# Designing a minibinder against a DUF4259 domain

The target is a DUF4259 domain-containing protein from Myxococcota.

Target sequence: MRAVSVRSSERGDLRVWGTGSFENEAAMRWVEHLEDAPDLEWVVSSLDEVLELDEAGDAPDSRSASRAIAAAETVAALASEPASSLPEEVRQWCFDNPGAELDEITPRALQALGVVLGESALREIYEEAGDLDGWEAEVEGLRDRLRG

Starting binder sequence: MSEVARAFREARREAGLPEAPEELYDLLAEFYELFKEYYLRSGDFELAYRYARFEFGLALAERGWGEVFRELRRTERYRELLAEMREEVRRLR

In silico complex, binder last:
Amino acid sequence: MRAVSVRSSERGDLRVWGTGSFENEAAMRWVEHLEDAPDLEWVVSSLDEVLELDEAGDAPDSRSASRAIAAAETVAALASEPASSLPEEVRQWCFDNPGAELDEITPRALQALGVVLGESALREIYEEAGDLDGWEAEVEGLRDRLRG
Amino acid sequence: MSEVARAFREARREAGLPEAPEELYDLLAEFYELFKEYYLRSGDFELAYRYARFEFGLALAERGWGEVFRELRRTERYRELLAEMREEVRRLR
């Protein structure tokens, strides 16, 4: 008898290989787009994607949640609080694109992470995998870095 | 130990915070030296500060000392010392 992971356990699910912010396919695709970003818009839009879903009463899908986490990690890095595992491409982008308006963007990142932690398909993936506590600790650690 | 590192150690003690790993103050001294180096080389004060500060932040993260440092960063004494350090670097050119 197959263990029930909900309707999408075998199809369309986000591939993850760890609880870190960049240990999934959506985050790594997000990084590829960041490399070509000429300003903060890619970062900001990824945070807003989750906030807009929440305002509409929708729990974020796993890919939108993963992109928002990657964007929040980038905000933390711009504020000189990088993750030890920050991808080199993100590190280089941050050097090339010094943070402006972090006072405005940081609260939005914190809010987006709150949404992802509360209700999201990404949370469900880690819960089903038995990694919920580790994943929550990673995201809360990111929130701590953003709070400064 | 550099004078900068000693000042930050004293600031932490005055704030009543738990002792930090001694190597934290070595990282603070390295941060100050890197900041001076980048500023003298580039002439861009704020970029030099951000670059040196980022490297320090990464070093803290690699060692798991981010929160230990954030405890100090939140203090008024840290902010005063940081402002003094920045003025010292600005005057190097």

All structures and binding effects described here were computed, not measured.

## Design 1: L47V/Y51R

L47V/Y51R was predicted to reduce affinity sharply relative to the starting binder, the first incumbent. In the binder's third helix, Tyr51 had rested against target Phe95, while Leu47 had made no lasting contact. The variant could not be placed reliably, leaving the cause unclear.

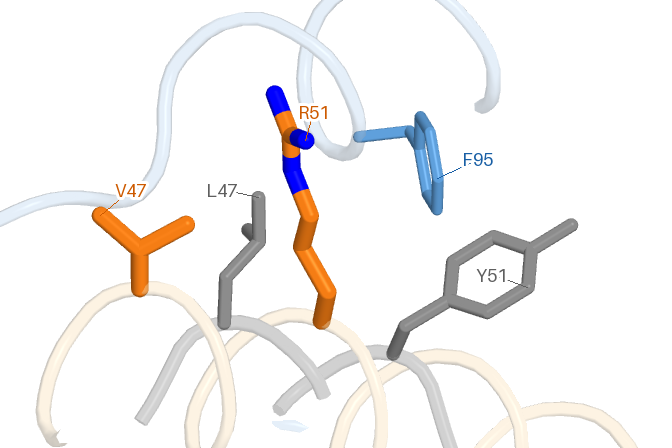
L47V/Y51R near target Phe95, with old side chains in gray, new ones in orange and target residues in blue. The close-ups each come from a single predicted structure, whose polar contacts are dashed; the description keeps to bonds found in a majority of the models.

## Design 2: R53M/R73S

Once R53M/R73S was in the sequence, predicted affinity was much lower. Met53 kept the arginine's contact with target Ser80. On the binder's fourth helix, however, Ser73 lost both the salt bridge to target Glu81 and the contact with Gly148, plausibly the costlier change.

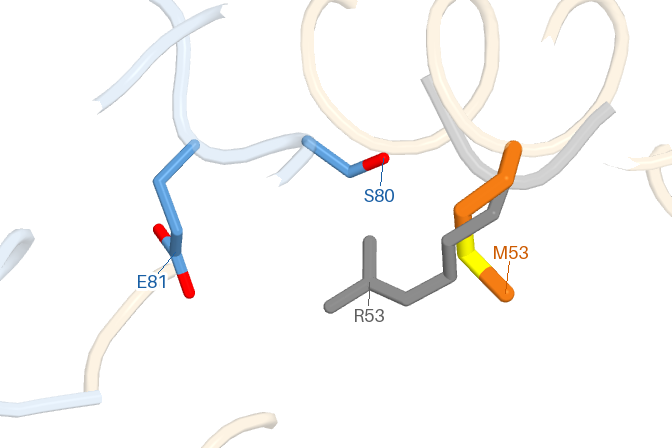
R53M beside target Ser80 and Glu81.

## Design 3: F54Y/A61R

With F54Y/A61R in place, the modelled target was engaged far worse than by the incumbent. Binder Phe54 had nestled among target Ala77, Pro82, Arg91 and Phe95, and binder Ala61 against target Ser84. No dependable pose emerged; an added hydroxyl or a bulky arginine may have crowded these sites.

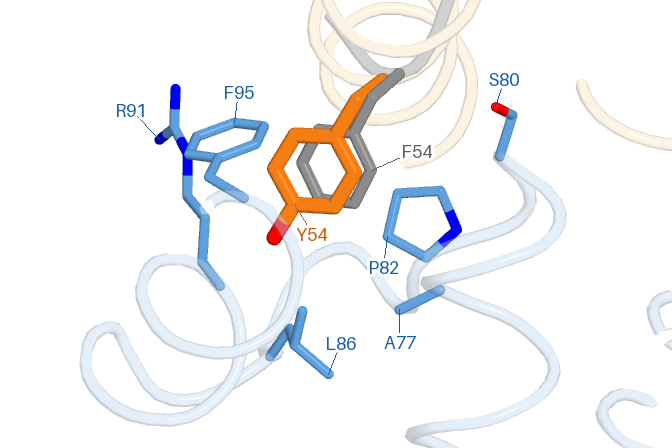
F54Y, overlaid on the incumbent's pose, among target Ala77, Pro82, Arg91 and Phe95.

## Design 4: R50E/F54D

R50E/F54D was predicted to weaken binding greatly. Binder Arg50 had lain against target Pro98, and the variant found no convincing placement. Exchanging the Phe54 ring for a carboxylate probably suited its largely nonpolar surroundings poorly, although neither mutation was tested alone.

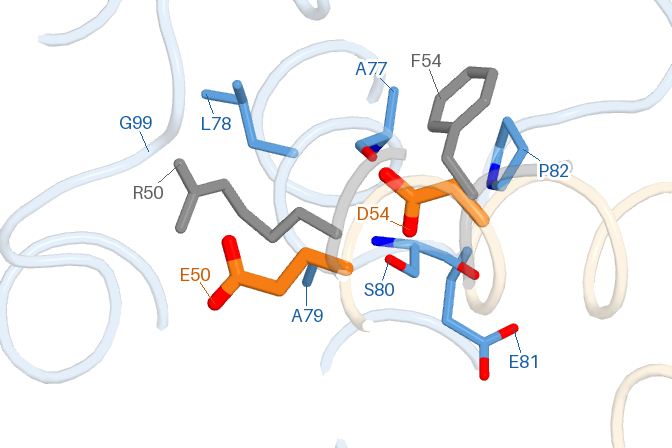
R50E/F54D, overlaid on the incumbent's pose, near target Ala77, Leu78, Pro82 and Gly99.

## Design 5: L58V/R70I

With L58V/R70I, expected affinity was much lower. Binder Leu58 had covered target Pro82, while binder Arg70 had paired with target Glu81 and touched Arg145 and Gly148. The new pose was uncertain, but valine has less reach than leucine, and isoleucine cannot form a salt bridge.

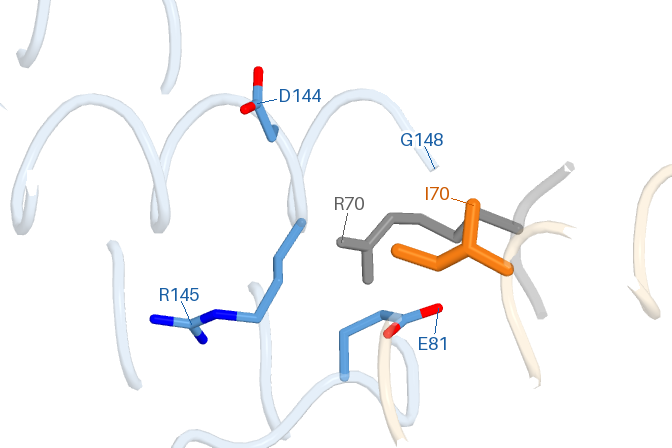
R70I near target Glu81, Arg145 and Gly148.

## Design 6: R50E/L58A

The R50E/L58A binder was computed to engage the target far worse than the incumbent, and it had no reliable pose. Alanine may have been too short to cover target Pro82, and glutamate a poor neighbour for target Pro98.

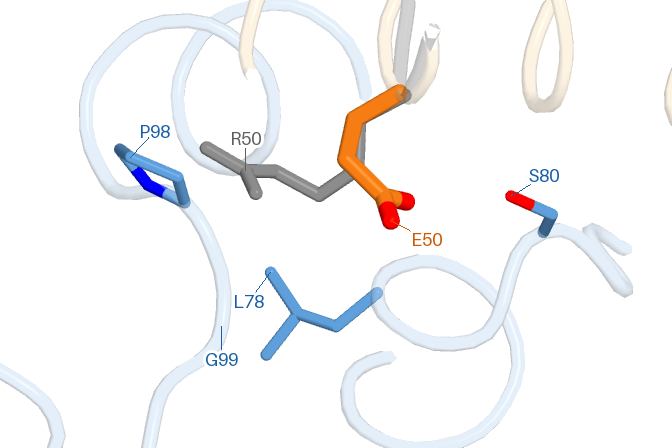
R50E, overlaid on the incumbent's pose, near target Leu78, Pro98 and Gly99.

## Design 7: Y51R/L72F

Y51R/L72F was predicted to enhance affinity and became the incumbent. Binder Arg51 stayed against target Phe95 and added a hydrogen bond to its backbone, while fourth-helix position 72 had no lasting target contact before or after. Binder Leu47 and Phe54 gained contacts with target Pro98 and Cys94, respectively, although binder Glu55 lost its salt bridge to target Arg91.

Y51R had also appeared in Design 1, so its partner mutation mattered. Valine at 47 may have been harmful, or Phe72 may have helped indirectly.

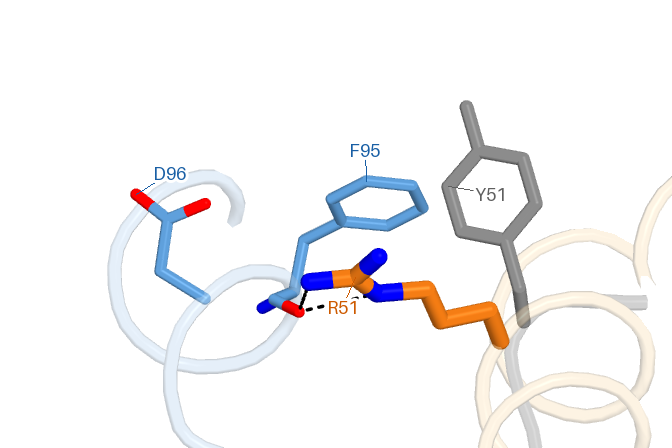
Y51R beside target Phe95 and Asp96.

## Design 8: E62S/R73H

Once E62S/R73H was introduced, predicted affinity was lower. Binder Glu62 had only grazed target Ser84; serine lost that contact, as did neighbouring Ala61. Binder His73 merely brushed target Gly148 and gave up the Glu81 salt bridge, probably because histidine is shorter and mostly uncharged.

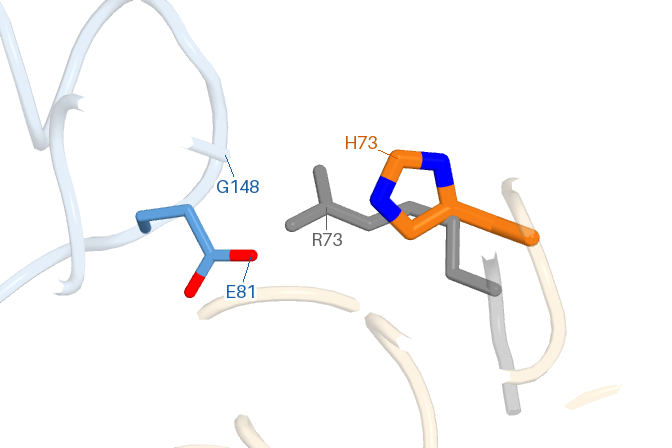
R73H near target Glu81 and Gly148.

## Design 9: R50Q/R51A

With R50Q/R51A in place, modelled engagement was far worse. Binder Gln50 and Ala51 still touched target Pro98 and Phe95, respectively, but the arginines' hydrogen bonds to the backbones of target Gly99 and Phe95 were gone. Losing these bonds with little in return could explain the decline.

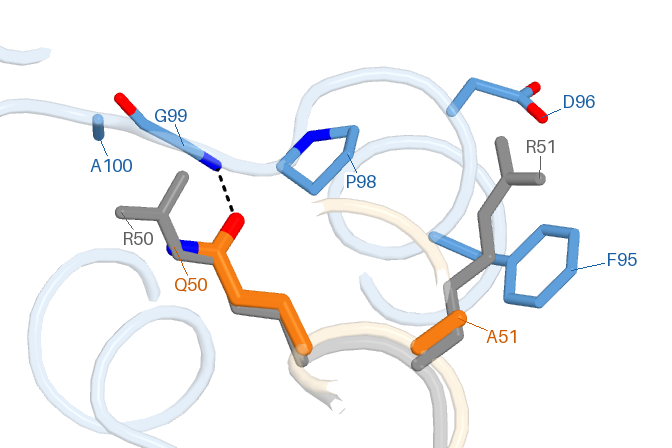
R50Q/R51A near target Phe95, Pro98 and Gly99.

## Design 10: F54Y/G57N

F54Y/G57N was predicted to reduce affinity greatly. Binder Phe54 had touched target Ala77, Pro82, Arg91 and Cys94, with binder Gly57 skimming Ser80 and Pro82. As with the earlier Tyr54 variant, no trustworthy pose resulted. The hydroxyl was again suspect, but asparagine might also have overfilled the space left by glycine.

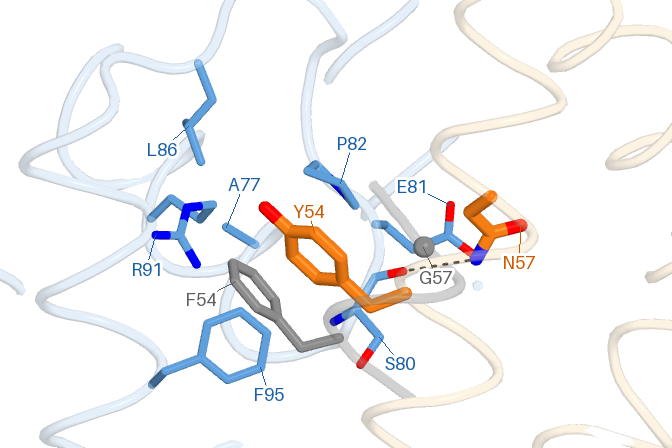
F54Y/G57N among target Ala77, Ser80, Pro82 and Arg91.

## Design 11: R53H/L58Y

With R53H/L58Y, expected affinity was much lower. Binder His53 added hydrogen bonding to target Ser80, Tyr58 kept leucine's contacts with target Pro82 and Arg91, and Glu55 settled against target Phe95. However, binder Ala61 left target Ser84, and binder Arg73 and Arg74 lost hold of target Gly148. The larger tyrosine may have shifted the binder, outweighing the local gains.

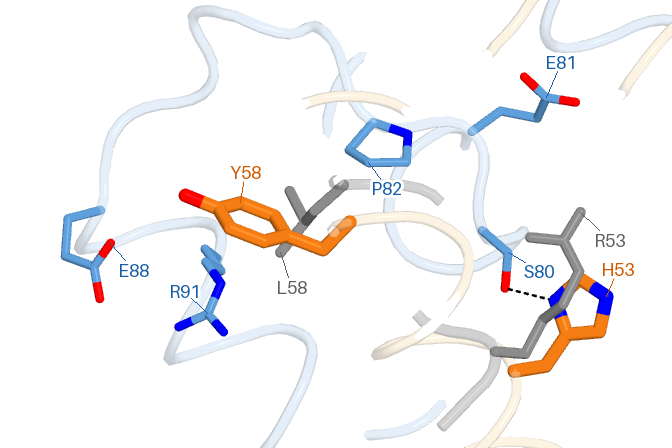
R53H/L58Y near target Ser80, Pro82 and Arg91.

## Design 12: R70K/R73L

The R70K/R73L binder was computed to engage the target far worse than the incumbent. Both arginines had formed salt bridges with target Glu81. Lys70 touched only target Gly148 and Leu73 made no lasting contact, although binder Tyr38 reached target Phe95. Keeping a positive charge at 70 was apparently not enough to hold Glu81.

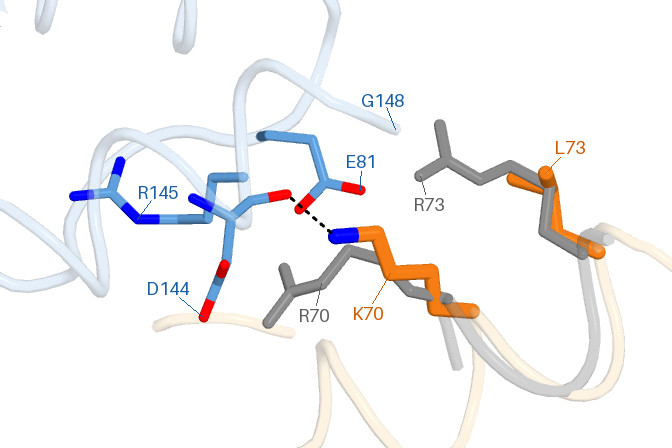
R70K/R73L near target Glu81, Arg145 and Gly148.

## Design 13: E55I/L58I

E55I/L58I was predicted to enhance affinity and replaced the incumbent. Binder Glu55 had scarcely reached target Phe95, whereas Ile55 sat against it, plausibly a better match for an aromatic residue. Ile58 retained the contacts with target Pro82 and Arg91. Binder Glu62 gained a salt bridge to target Arg91, while binder Arg73 slipped off target Gly148.

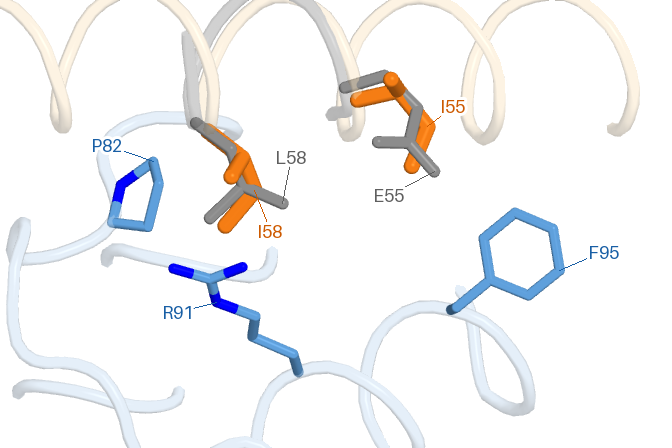
E55I/L58I beside target Pro82, Arg91 and Phe95.

## Design 14: R70E/R73Q

Once R70E/R73Q was in the sequence, predicted affinity was much lower. Both salt bridges to target Glu81 disappeared. Binder Gln73 made no lasting contact, and binder Glu70 put a negative charge close to Glu81, probably turning attraction into repulsion.

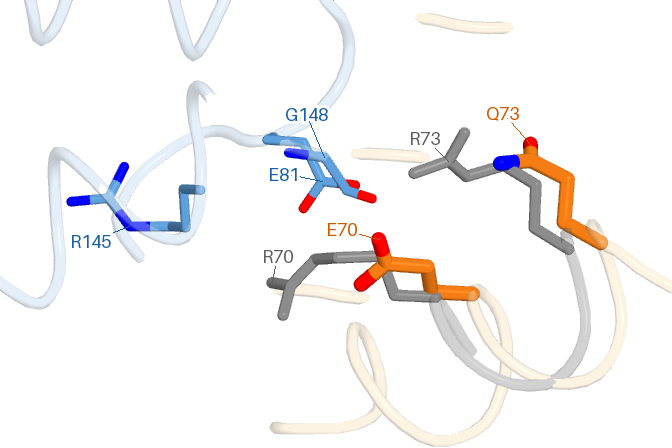
R70E/R73Q near target Glu81, Arg145 and Gly148.

## Design 15: R50F/I58L

With R50F/I58L in place, the modelled target was engaged better, and this design became the incumbent. Binder Arg50 had touched target Pro98, whereas Phe50 also reached Leu78 and Cys94, a nonpolar patch suited to its ring. The restored Leu58 kept the contacts with target Pro82 and Arg91, and binder Arg51 gained a salt bridge to target Asp96. The broader packing was a plausible cause, though R50F was not tested alone.

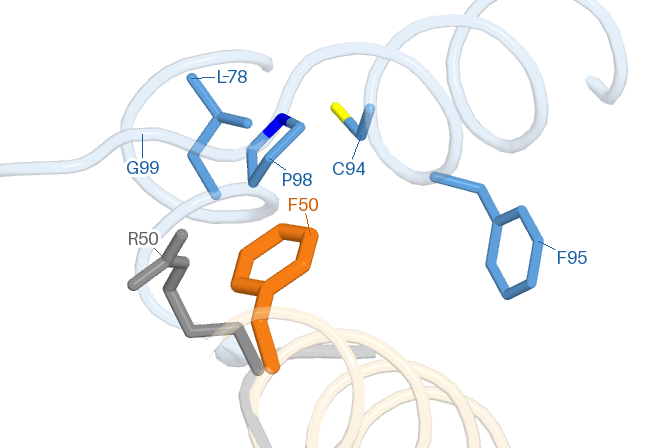
R50F beside target Leu78, Cys94 and Pro98.

## Design 16: G57E/R70L

G57E/R70L was predicted to reduce affinity sharply and gave no reliable pose. Binder Gly57 had lain just within reach of target Ser80 and Pro82, perhaps leaving too little room for glutamate. Leucine also could not reproduce the salt bridge from binder Arg70 to target Glu81.

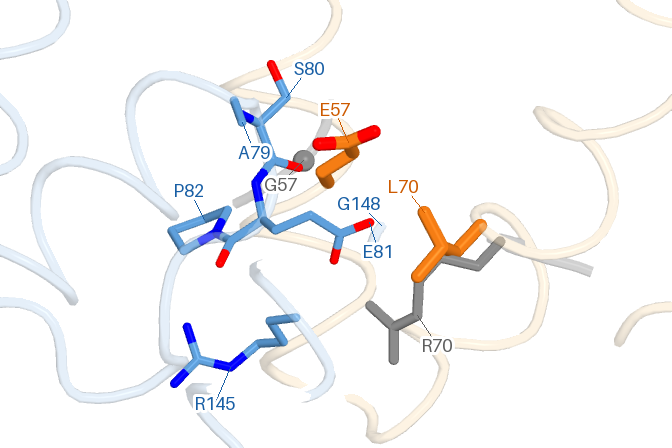
G57E/R70L, overlaid on the incumbent's pose, near target Ser80, Glu81, Pro82 and Gly148.

## What this target wants from a binder

Design 15 was the best overall, carrying R50F/Y51R/E55I/L72F relative to the start. Its interface was modelled with confidence, and its predicted binding was far better than the starting binder's.

Final binder sequence: MSEVARAFREARREAGLPEAPEELYDLLAEFYELFKEYYLRSGDFELAYFRARFIFGLALAERGWGEVFREFRRTERYRELLAEMREEVRRLR

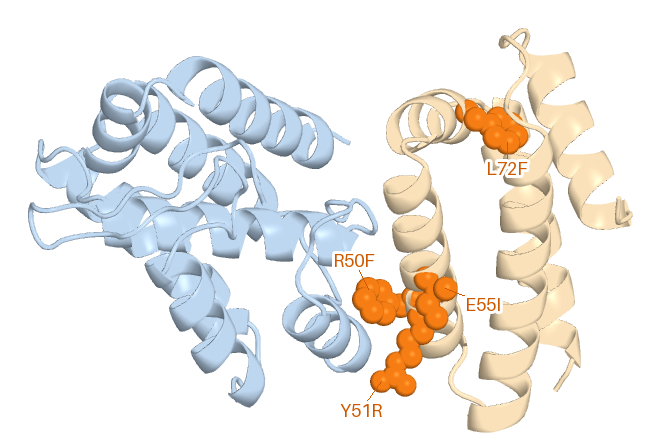
The final complex, with the target in pale blue, the binder in pale orange and side chains that differ from the start as orange spheres.

On the binder's third helix, the predictions favor a nonpolar face: Leu47 against target Pro98, Phe50 over Leu78, Cys94 and Pro98, Phe54 among Ala77, Arg91, Cys94 and Phe95, and Ile55 against Phe95. Binder position 58 appears to suit leucine or isoleucine over target Pro82 and Arg91, with Gly57 and Ala61 staying small.

They also favor binder arginines around that face. Arg51 bonds to the backbone of target Phe95 and pairs with Asp96, and Arg53 lies against target Ser80. On the fourth helix, Arg70 and Arg73 both pair with target Glu81, while Arg74 bonds to the backbone of target Gly148.

Because mutations came in pairs, individual effects remain inferences. With that caution, the predictions argue against replacing binder Arg70 or Arg73, putting tyrosine or aspartate at 54 or glutamate at 50, enlarging 57 or 61, and making 58 smaller or bulkier.